User: The target is 2-hydroxychromene-2-carboxylate isomerase from Parvibaculaceae: MTHPDAPFRFYFFLRSPYVWLAAEQLARDGIDVDPIPVVGFVEGTVFGDPVANPPRLAYVIEDIARIAKRMGLALAPPVDPEDWTPVHNVAELAKREGKGLAFVQAAGRARWTQSAVLDDADVLANIAVSVGIDGTAARSAMGDASLRAQMEKAYAPLIEKDQVFGVPFFAFDAGSKTHRYWGQDRIGMMVDDAREMAVL

The starting binder is a nanobody: QVKLEESGGGLVQAGGSLRLSCAASGSVRNILTLGWFRQAPGKEREFVADIVWFSGTPYYADSVKGRFTIYRDNYKNTVYLQMNSLKPEDTAVYYCNAKGFFDLTDYWGQGTQVTVSS

Predicted complex (target, then binder):
């Protein structure tokens, strides 16, 4: 029996704990996605940053703790890297080798359960190897300006088309209409809707 | 446990400046925010400023915006409060505060007196 191709675009940025929790849920439920890193024009221009809103930050901490508990996941305080480009370049390398979701899951897990610093070269190489990506290729991707330019060119039109304003964000096409879902807690509804529309 | 040690308080004339320091030790990896509250005699303790530790993002009470600057030294696990254009109403005991990451437990320093004379 042939499994249908996954129609779902999965927009992510690895700072977000909900991106990590979404990747864990997608993997558990066997949901195939096209992982699209939201880089370039979105950082600091479109998305609100929860850390700049103390009540929202407190809510996010409470919320991810209860979700992680329900999912049986450990948690540790995160550490922000100085530069978010390296991890997203390695995510793109992994995506091109068919390991994109696996990498998002592994990197998110390293950040949120092991306090991993996601611009450290040894950290990123180890994460890449854990999902079957060559460690030397991962190290080379971290600072690859040509790769970064290709990502921005490829993904800026998709981000604009789907009007992405936060992460995790999901979209699928049914005929000429795009259906959009914001949040890890929308994955189940998205799958149900896609089945009802005969996209799955 | 997190332990907090403040320094830098003192007496200053209105319009002057002071810099407070707070060094964190112990379980410093579990800090969500590190910053300052103050308490004037007969008043409730009030928020002044803090930093979200994992990101370095500062936040200020409206009463001190533009006059006070908070910043961190990650290497020393220390937060600094630069207080400029001080007013008599800034007179208070200033307490360093850390909030625990997941349990939101407050940790407090012993306090340092800031007195602004007119």
């Amino acid at each position: 029996m042939t499994h249908p191709d996954a129609p779902f675009r999965f927009y992510f940025f690895l700072r977000s704990p909900y991106v990590w929790l979404a990747a864990e849920q997608l993997a558990r439920d066997g949901i195939d996605v096209d992982p699209i890193p939201v880089v370039g024009f979105v950082e600091g221009t479109v998305f609100g940053d929860p850390v700049a809103n103390p009540p929202r930050l407190a809510y996010v901490i409470e919320d991810i703790a209860r979700i992680a508990k329900r999912m049986g996941l450990a948690l540790a305080p995160p550490v922000d890297p100085e530069d978010w480009t390296p991890v997203h370049n390695v995510a793109e390398l992994a995506k091109r080798e068919g390991k994109g979701l696996a990498f998002v899951q592994a990197a998110g897990r390293a950040r949120w359960t092991q306090s991993a610093v996601l611009d450290d070269a040894d950290v990123l190489a180890n994460i890449a190897v854990s999902v079957g990506i060559d460690g030397t290729a991962a190290r080379s991707a971290m600072g690859d300006a040509s790769l970064r330019a290709q990502m921005e060119k490829a993904y800026a039109p998709l981000i604009e088309k789907d009007q992405v304003f936060g992460v995790p964000f999901f979209a699928f096409d049914a005929g000429s209409k795009t259906h959009r879902y914001w949040g890890q807690d929308r994955i189940g509804m998205m799958v149900d809707d896609a089945r009802e529309m005969a996209v799955l | 446990q997190v332990k907090l040690e403040e320094s830098g308080g003192g007496l200053v004339q209105a319009g002057g400046s002071l810099r407070l320091s707070c060094a964190a030790s112990g379980s410093v990896r579990n800090i969500l925010t590190l910053g300052w509250f103050r308490q004037a005699p007969g008043k409730e303790r009030e928020f002044v400023a803090d930093i979200v530790w994992f990101s370095g993002t500062p936040y200020y009470a409206d009463s001190v915006k533009g006059r006070f600057t908070i910043y961190r030294d990650n290497y020393k696990n220390t937060v600094y409060l630069q207080m400029n254009s001080l007013k008599p109403e800034d007179t208070a005991v200033y307490y360093c505060n850390a909030k625990g990451f997941f349990d939101l437990t407050d940790y407090w320093g012993q306090g340092t007196q800031v007195t602004v004379s007119s």

How does it sit on the target?

Expert: Its CDR2 and CDR3 loops meet a largely nonpolar patch of helices and loops. In CDR2, Val52, Phe54 and Thr57 gather around target Val51, and Tyr59 rests on target Pro54. In CDR3, Phe101 and Phe102 together cover target Ile61 and the stretch from Leu75 to Pro78. Numbering runs sequentially along each chain, without an antibody scheme. All structures and outcomes here are computed rather than measured.

User: The first trial is Arg29Tyr, in the binder's CDR1. What happens?

Expert: Arg29 only grazes target Pro77 and Ser115. The swap ranks far lower than the starting design, which remains the baseline. The variant cannot be placed reliably, and the arginine's faint contacts don't explain so large a loss.

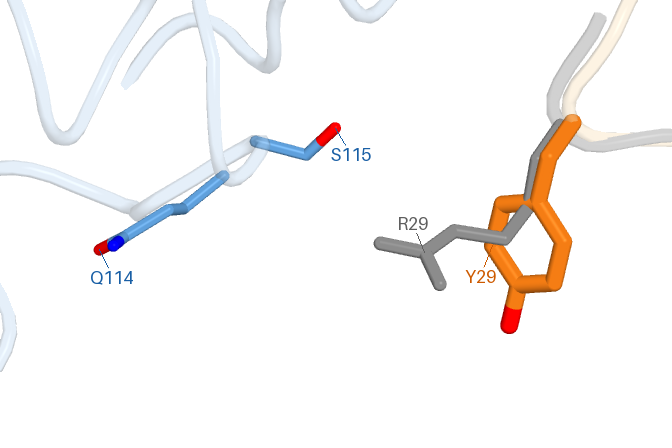
Arg29Tyr laid onto the earlier pose near target Gln114 and Ser115, with the old side chain gray, the new one orange and target residues blue. Dashes in these pictures mark polar contacts in a single prediction; the text counts only contacts that most of the models share.

User: What about Phe54Trp?

Expert: Binder Phe54 lies against target Val51, Pro78 and Asp80, and its backbone hydrogen-bonds to that of Asp80. Tryptophan is predicted to bind worse. No dependable pose emerges, though the larger ring may fit poorly between those residues.

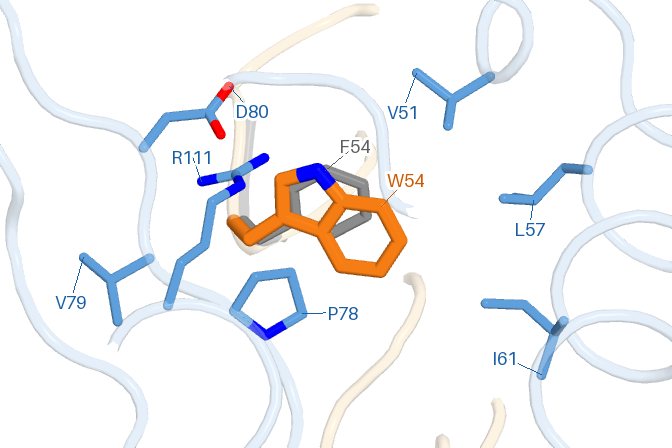
Phe54Trp among target Val51, Leu57, Pro78 and Asp80.

User: And Ser55Val, next door?

Expert: Ser55 lightly brushes target Arg15, Val51 and Asp80. This swap is predicted to be very damaging. The binder's placement becomes uncertain, perhaps because a branched side chain needs more room than this spot offers.

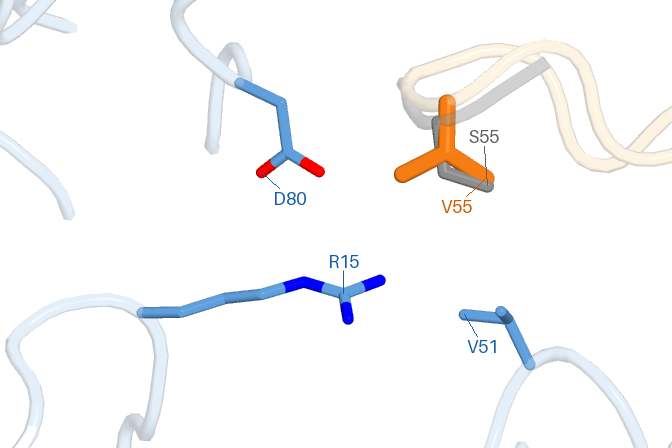
Ser55Val beside target Arg15, Val51 and Asp80.

User: How does Leu104Phe fare in CDR3?

Expert: Leu104 just reaches target Glu62. The variant ranks higher and becomes the baseline. Phe104 settles against target Ala58, Ile61 and Glu62, so its broad, flat ring probably covers a stretch of helix that leucine leaves exposed.

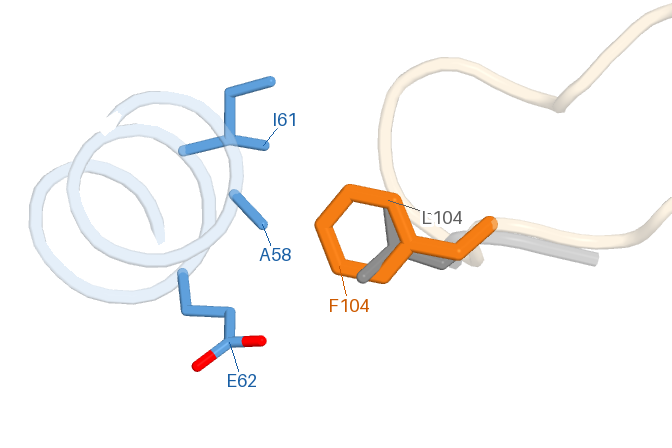
Leu104Phe with target Ala58, Ile61 and Glu62.

User: What does Tyr59Met do on that background?

Expert: The binder's Tyr59 leans on target Pro54. Methionine is predicted to boost binding, and it joins Phe104 in the baseline. It keeps the proline contact and adds target Ala52, plausibly because a flexible, nonpolar chain follows this surface more closely than a rigid ring.

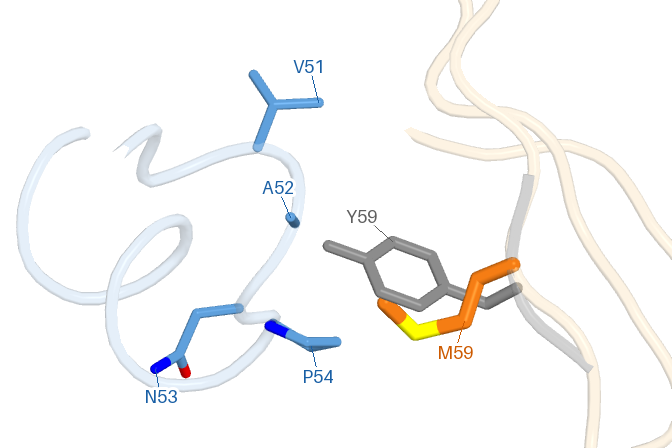
Tyr59Met near target Val51, Ala52, Asn53 and Pro54.

User: What comes of Phe104His?

Expert: Phe104 spans target Ala58, Ile61 and Glu62. With histidine, the design ranks worse than the baseline. His104 still meets Ala58 and forms a hydrogen bond to Glu62, but no longer covers Ile61. The polar bond apparently fails to repay the lost nonpolar packing.

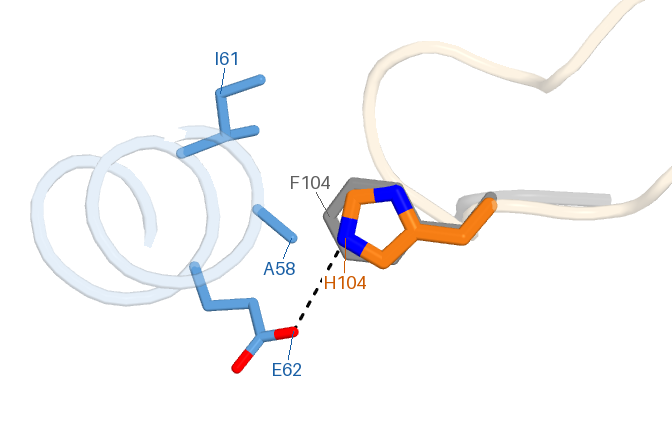
Phe104His alongside target Ala58, Ile61 and Glu62.

User: And Phe102Asn, in the same loop?

Expert: In the baseline, Phe102 contacts target Ile61, Leu75, Ala76 and Pro77. The swap is predicted to diminish binding sharply. Asn102 merely skims Ile61 and Leu75. Binder Phe101 picks up target Leu75 and Ala76, while binder Leu32 loses a contact it has with target Ile61. A small amide seems a poor cover for this hydrophobic patch, even with a neighbour filling in.

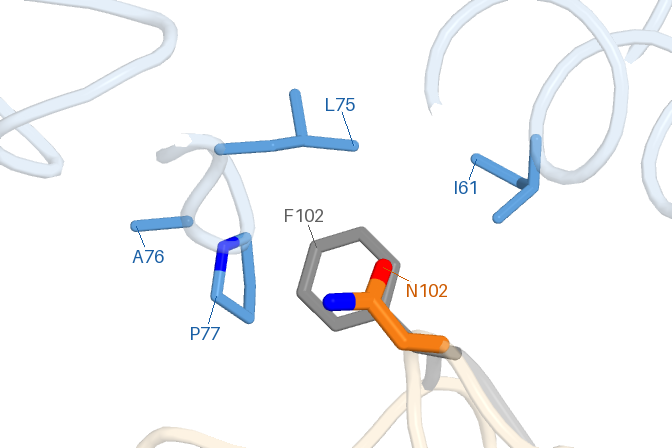
Phe102Asn facing target Ile61, Leu75, Ala76 and Pro77.

User: Back in CDR2, how does Phe54Gln compare?

Expert: Phe54 touches target Val51, Pro78 and Asp80, with the backbone hydrogen bond to Asp80. Glutamine ranks far worse. Only the Pro78 contact survives, and the hydrogen bond goes too. That suggests the phenyl ring both buries nonpolar surface and holds the binder's backbone where it can pair with the target's.

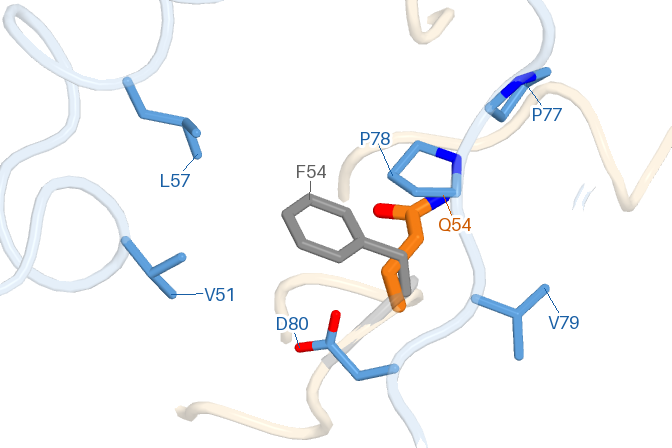
Phe54Gln amid target Val51, Pro77, Pro78 and Asp80.

User: What is the result for Phe102Tyr?

Expert: The Phe102 ring sits across target Ile61 and Leu75 through Pro77. Adding the hydroxyl makes the design rank lower. Tyr102 hydrogen-bonds to the backbone of Leu75 and stays on Pro77, but gives up Ile61, while binder Phe101 takes over the packing on Leu75 and Ala76. Satisfying the hydroxyl may draw the ring out of its best position.

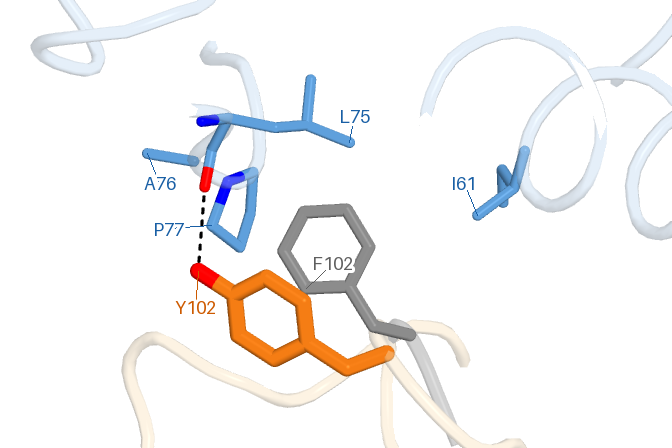
Phe102Tyr next to target Ile61, Leu75, Ala76 and Pro77.

User: How about Ser55Tyr?

Expert: Ser55 has only glancing contact with target Arg15, Val51 and Asp80. The tyrosine variant is predicted to bind much worse. As with valine, there is no trustworthy pose to inspect, and crowding is a reasonable guess.

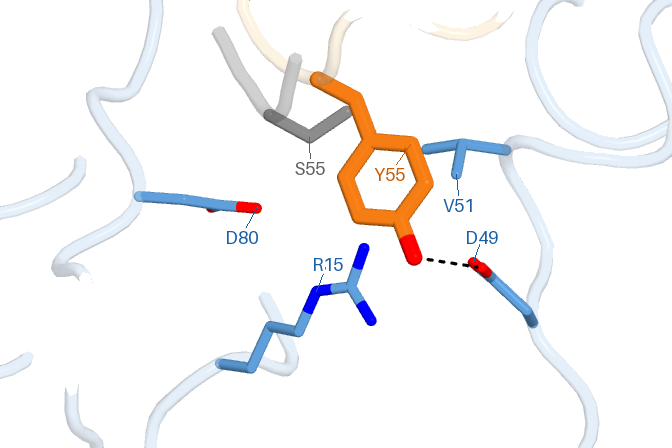
Ser55Tyr with target Arg15, Asp49, Val51 and Asp80.

User: And Ser55Ala?

Expert: This replaces the same serine at the edge of target Arg15, Val51 and Asp80. Alanine is predicted to be tolerated, ranking about level, so the baseline keeps serine. Ala55 nestles against Val51. Taken with valine and tyrosine, this implies that small size matters here more than the hydroxyl does.

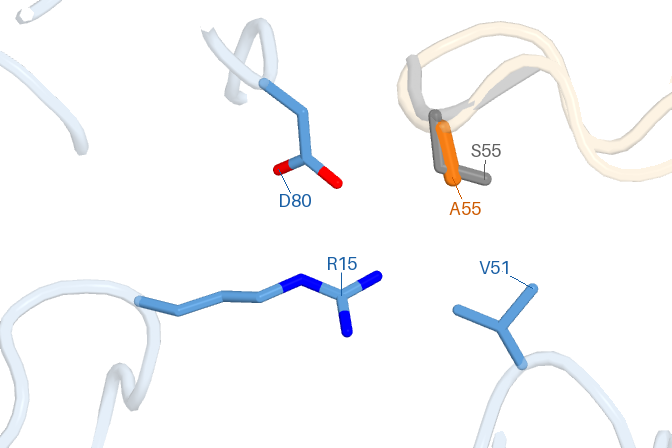
Ser55Ala near target Arg15, Val51 and Asp80.

User: What happens with Val52Ala?

Expert: Binder Val52 presses against target Val51 and Leu57. The design ranks far lower after this swap. The alanine hardly reaches Val51 and loses Leu57, so removing two methyl groups probably leaves a gap in the hydrophobic packing.

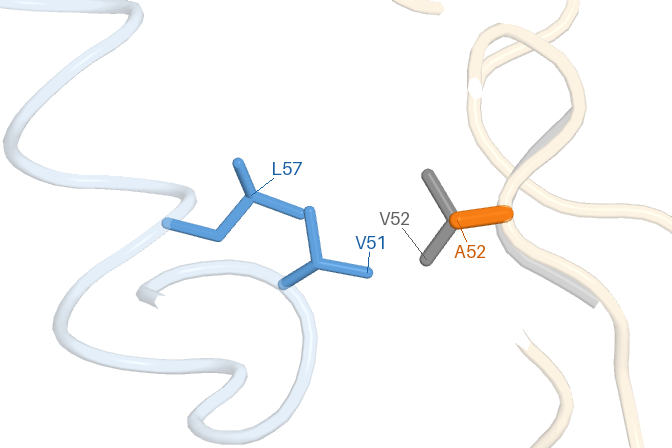
Val52Ala opposite target Val51 and Leu57.

User: How does Phe104Trp turn out?

Expert: Phe104 lies along target Ala58, Ile61 and Glu62. Tryptophan is predicted to diminish binding. It retains Ala58 and Ile61 but drops Glu62, and binder Met59 comes away from target Ala52. The bulkier ring may shift the binder enough to disturb another loop's contacts.

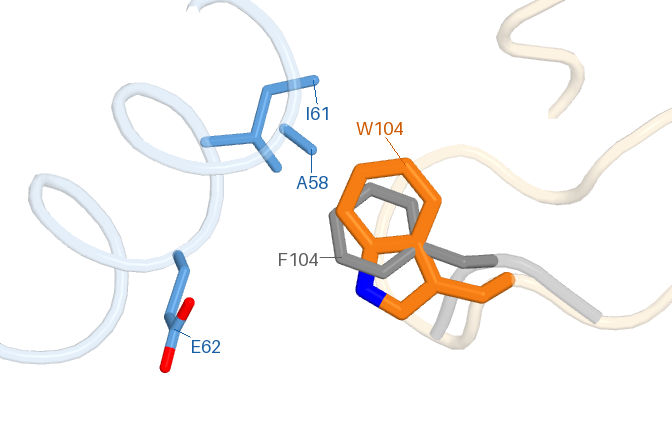
Phe104Trp beside target Ala58, Ile61 and Glu62.

User: What about Leu32Ser, in CDR1?

Expert: Leu32 rests on target Ile61 in the baseline. Serine is predicted to be highly damaging. The variant has no well-defined pose, so the cause is uncertain. Leucine may complete the nonpolar cluster that the binder's CDR3 phenylalanines form around Ile61, a job ill suited to a short, polar side chain.

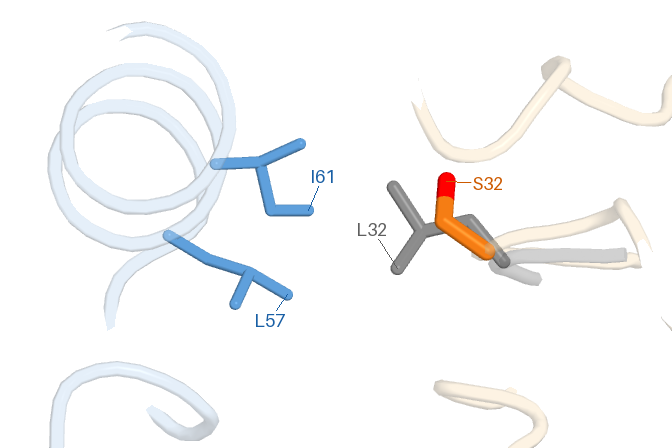
Leu32Ser near target Leu57 and Ile61.

User: And Phe104Leu?

Expert: This restores the starting residue in place of the ring on target Ala58, Ile61 and Glu62, now with binder Met59 present. It ranks worse, so phenylalanine stays. Leu104 makes no consistent contact with the target, which supports the idea that a phenyl ring has the reach and shape for this helix.

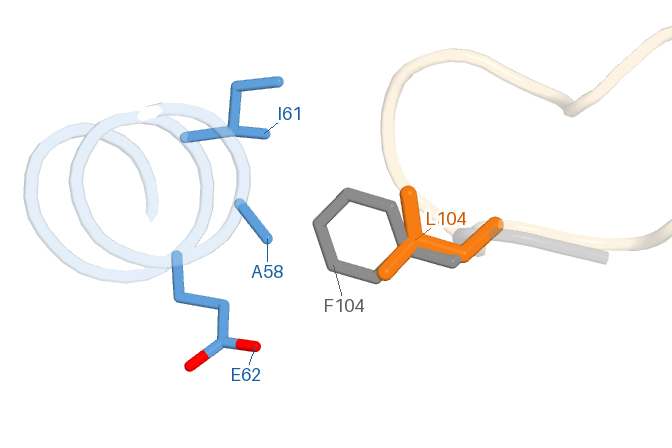
Phe104Leu with target Ala58, Ile61 and Glu62.

User: Which design ranks best overall?

Expert: The one carrying Tyr59Met/Leu104Phe: QVKLEESGGGLVQAGGSLRLSCAASGSVRNILTLGWFRQAPGKEREFVADIVWFSGTPMYADSVKGRFTIYRDNYKNTVYLQMNSLKPEDTAVYYCNAKGFFDFTDYWGQGTQVTVSS

It ranks far better than the starting design, and its interface is predicted with moderate confidence.

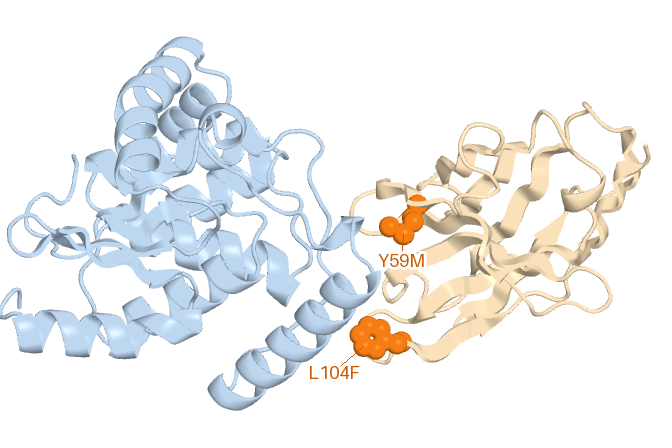
The whole final complex, with the target pale blue, the binder pale orange and the Tyr59Met/Leu104Phe side chains as orange spheres.

User: What does this target want from a binder?

Expert: The predictions favor closely fitted nonpolar side chains. In the binder's CDR2, that means Val52 against target Val51 and Leu57, Phe54 between target Val51 and Pro78 with its backbone bond to Asp80, and a flexible Met59 over target Ala52 and Pro54. Binder position 55 does best small, as serine or alanine.

Around target Ile61, they favor binder Leu32, Phe102 and Phe104, with Phe102 extending onto the target's Leu75 to Pro77 loop and Phe104 along its helix from Ala58 to Glu62. Binder Thr57 and Phe101 also make contact, but no swap tests them.

The predictions argue against shrinking binder Val52 or Leu32, adding bulk at 55, and enlarging the rings at 54 or 104 to tryptophan. They also disfavor more polar replacements for the phenylalanines at 54, 102 and 104, even when a new hydrogen bond forms. At binder position 29, they prefer arginine to tyrosine, for reasons the contacts leave open.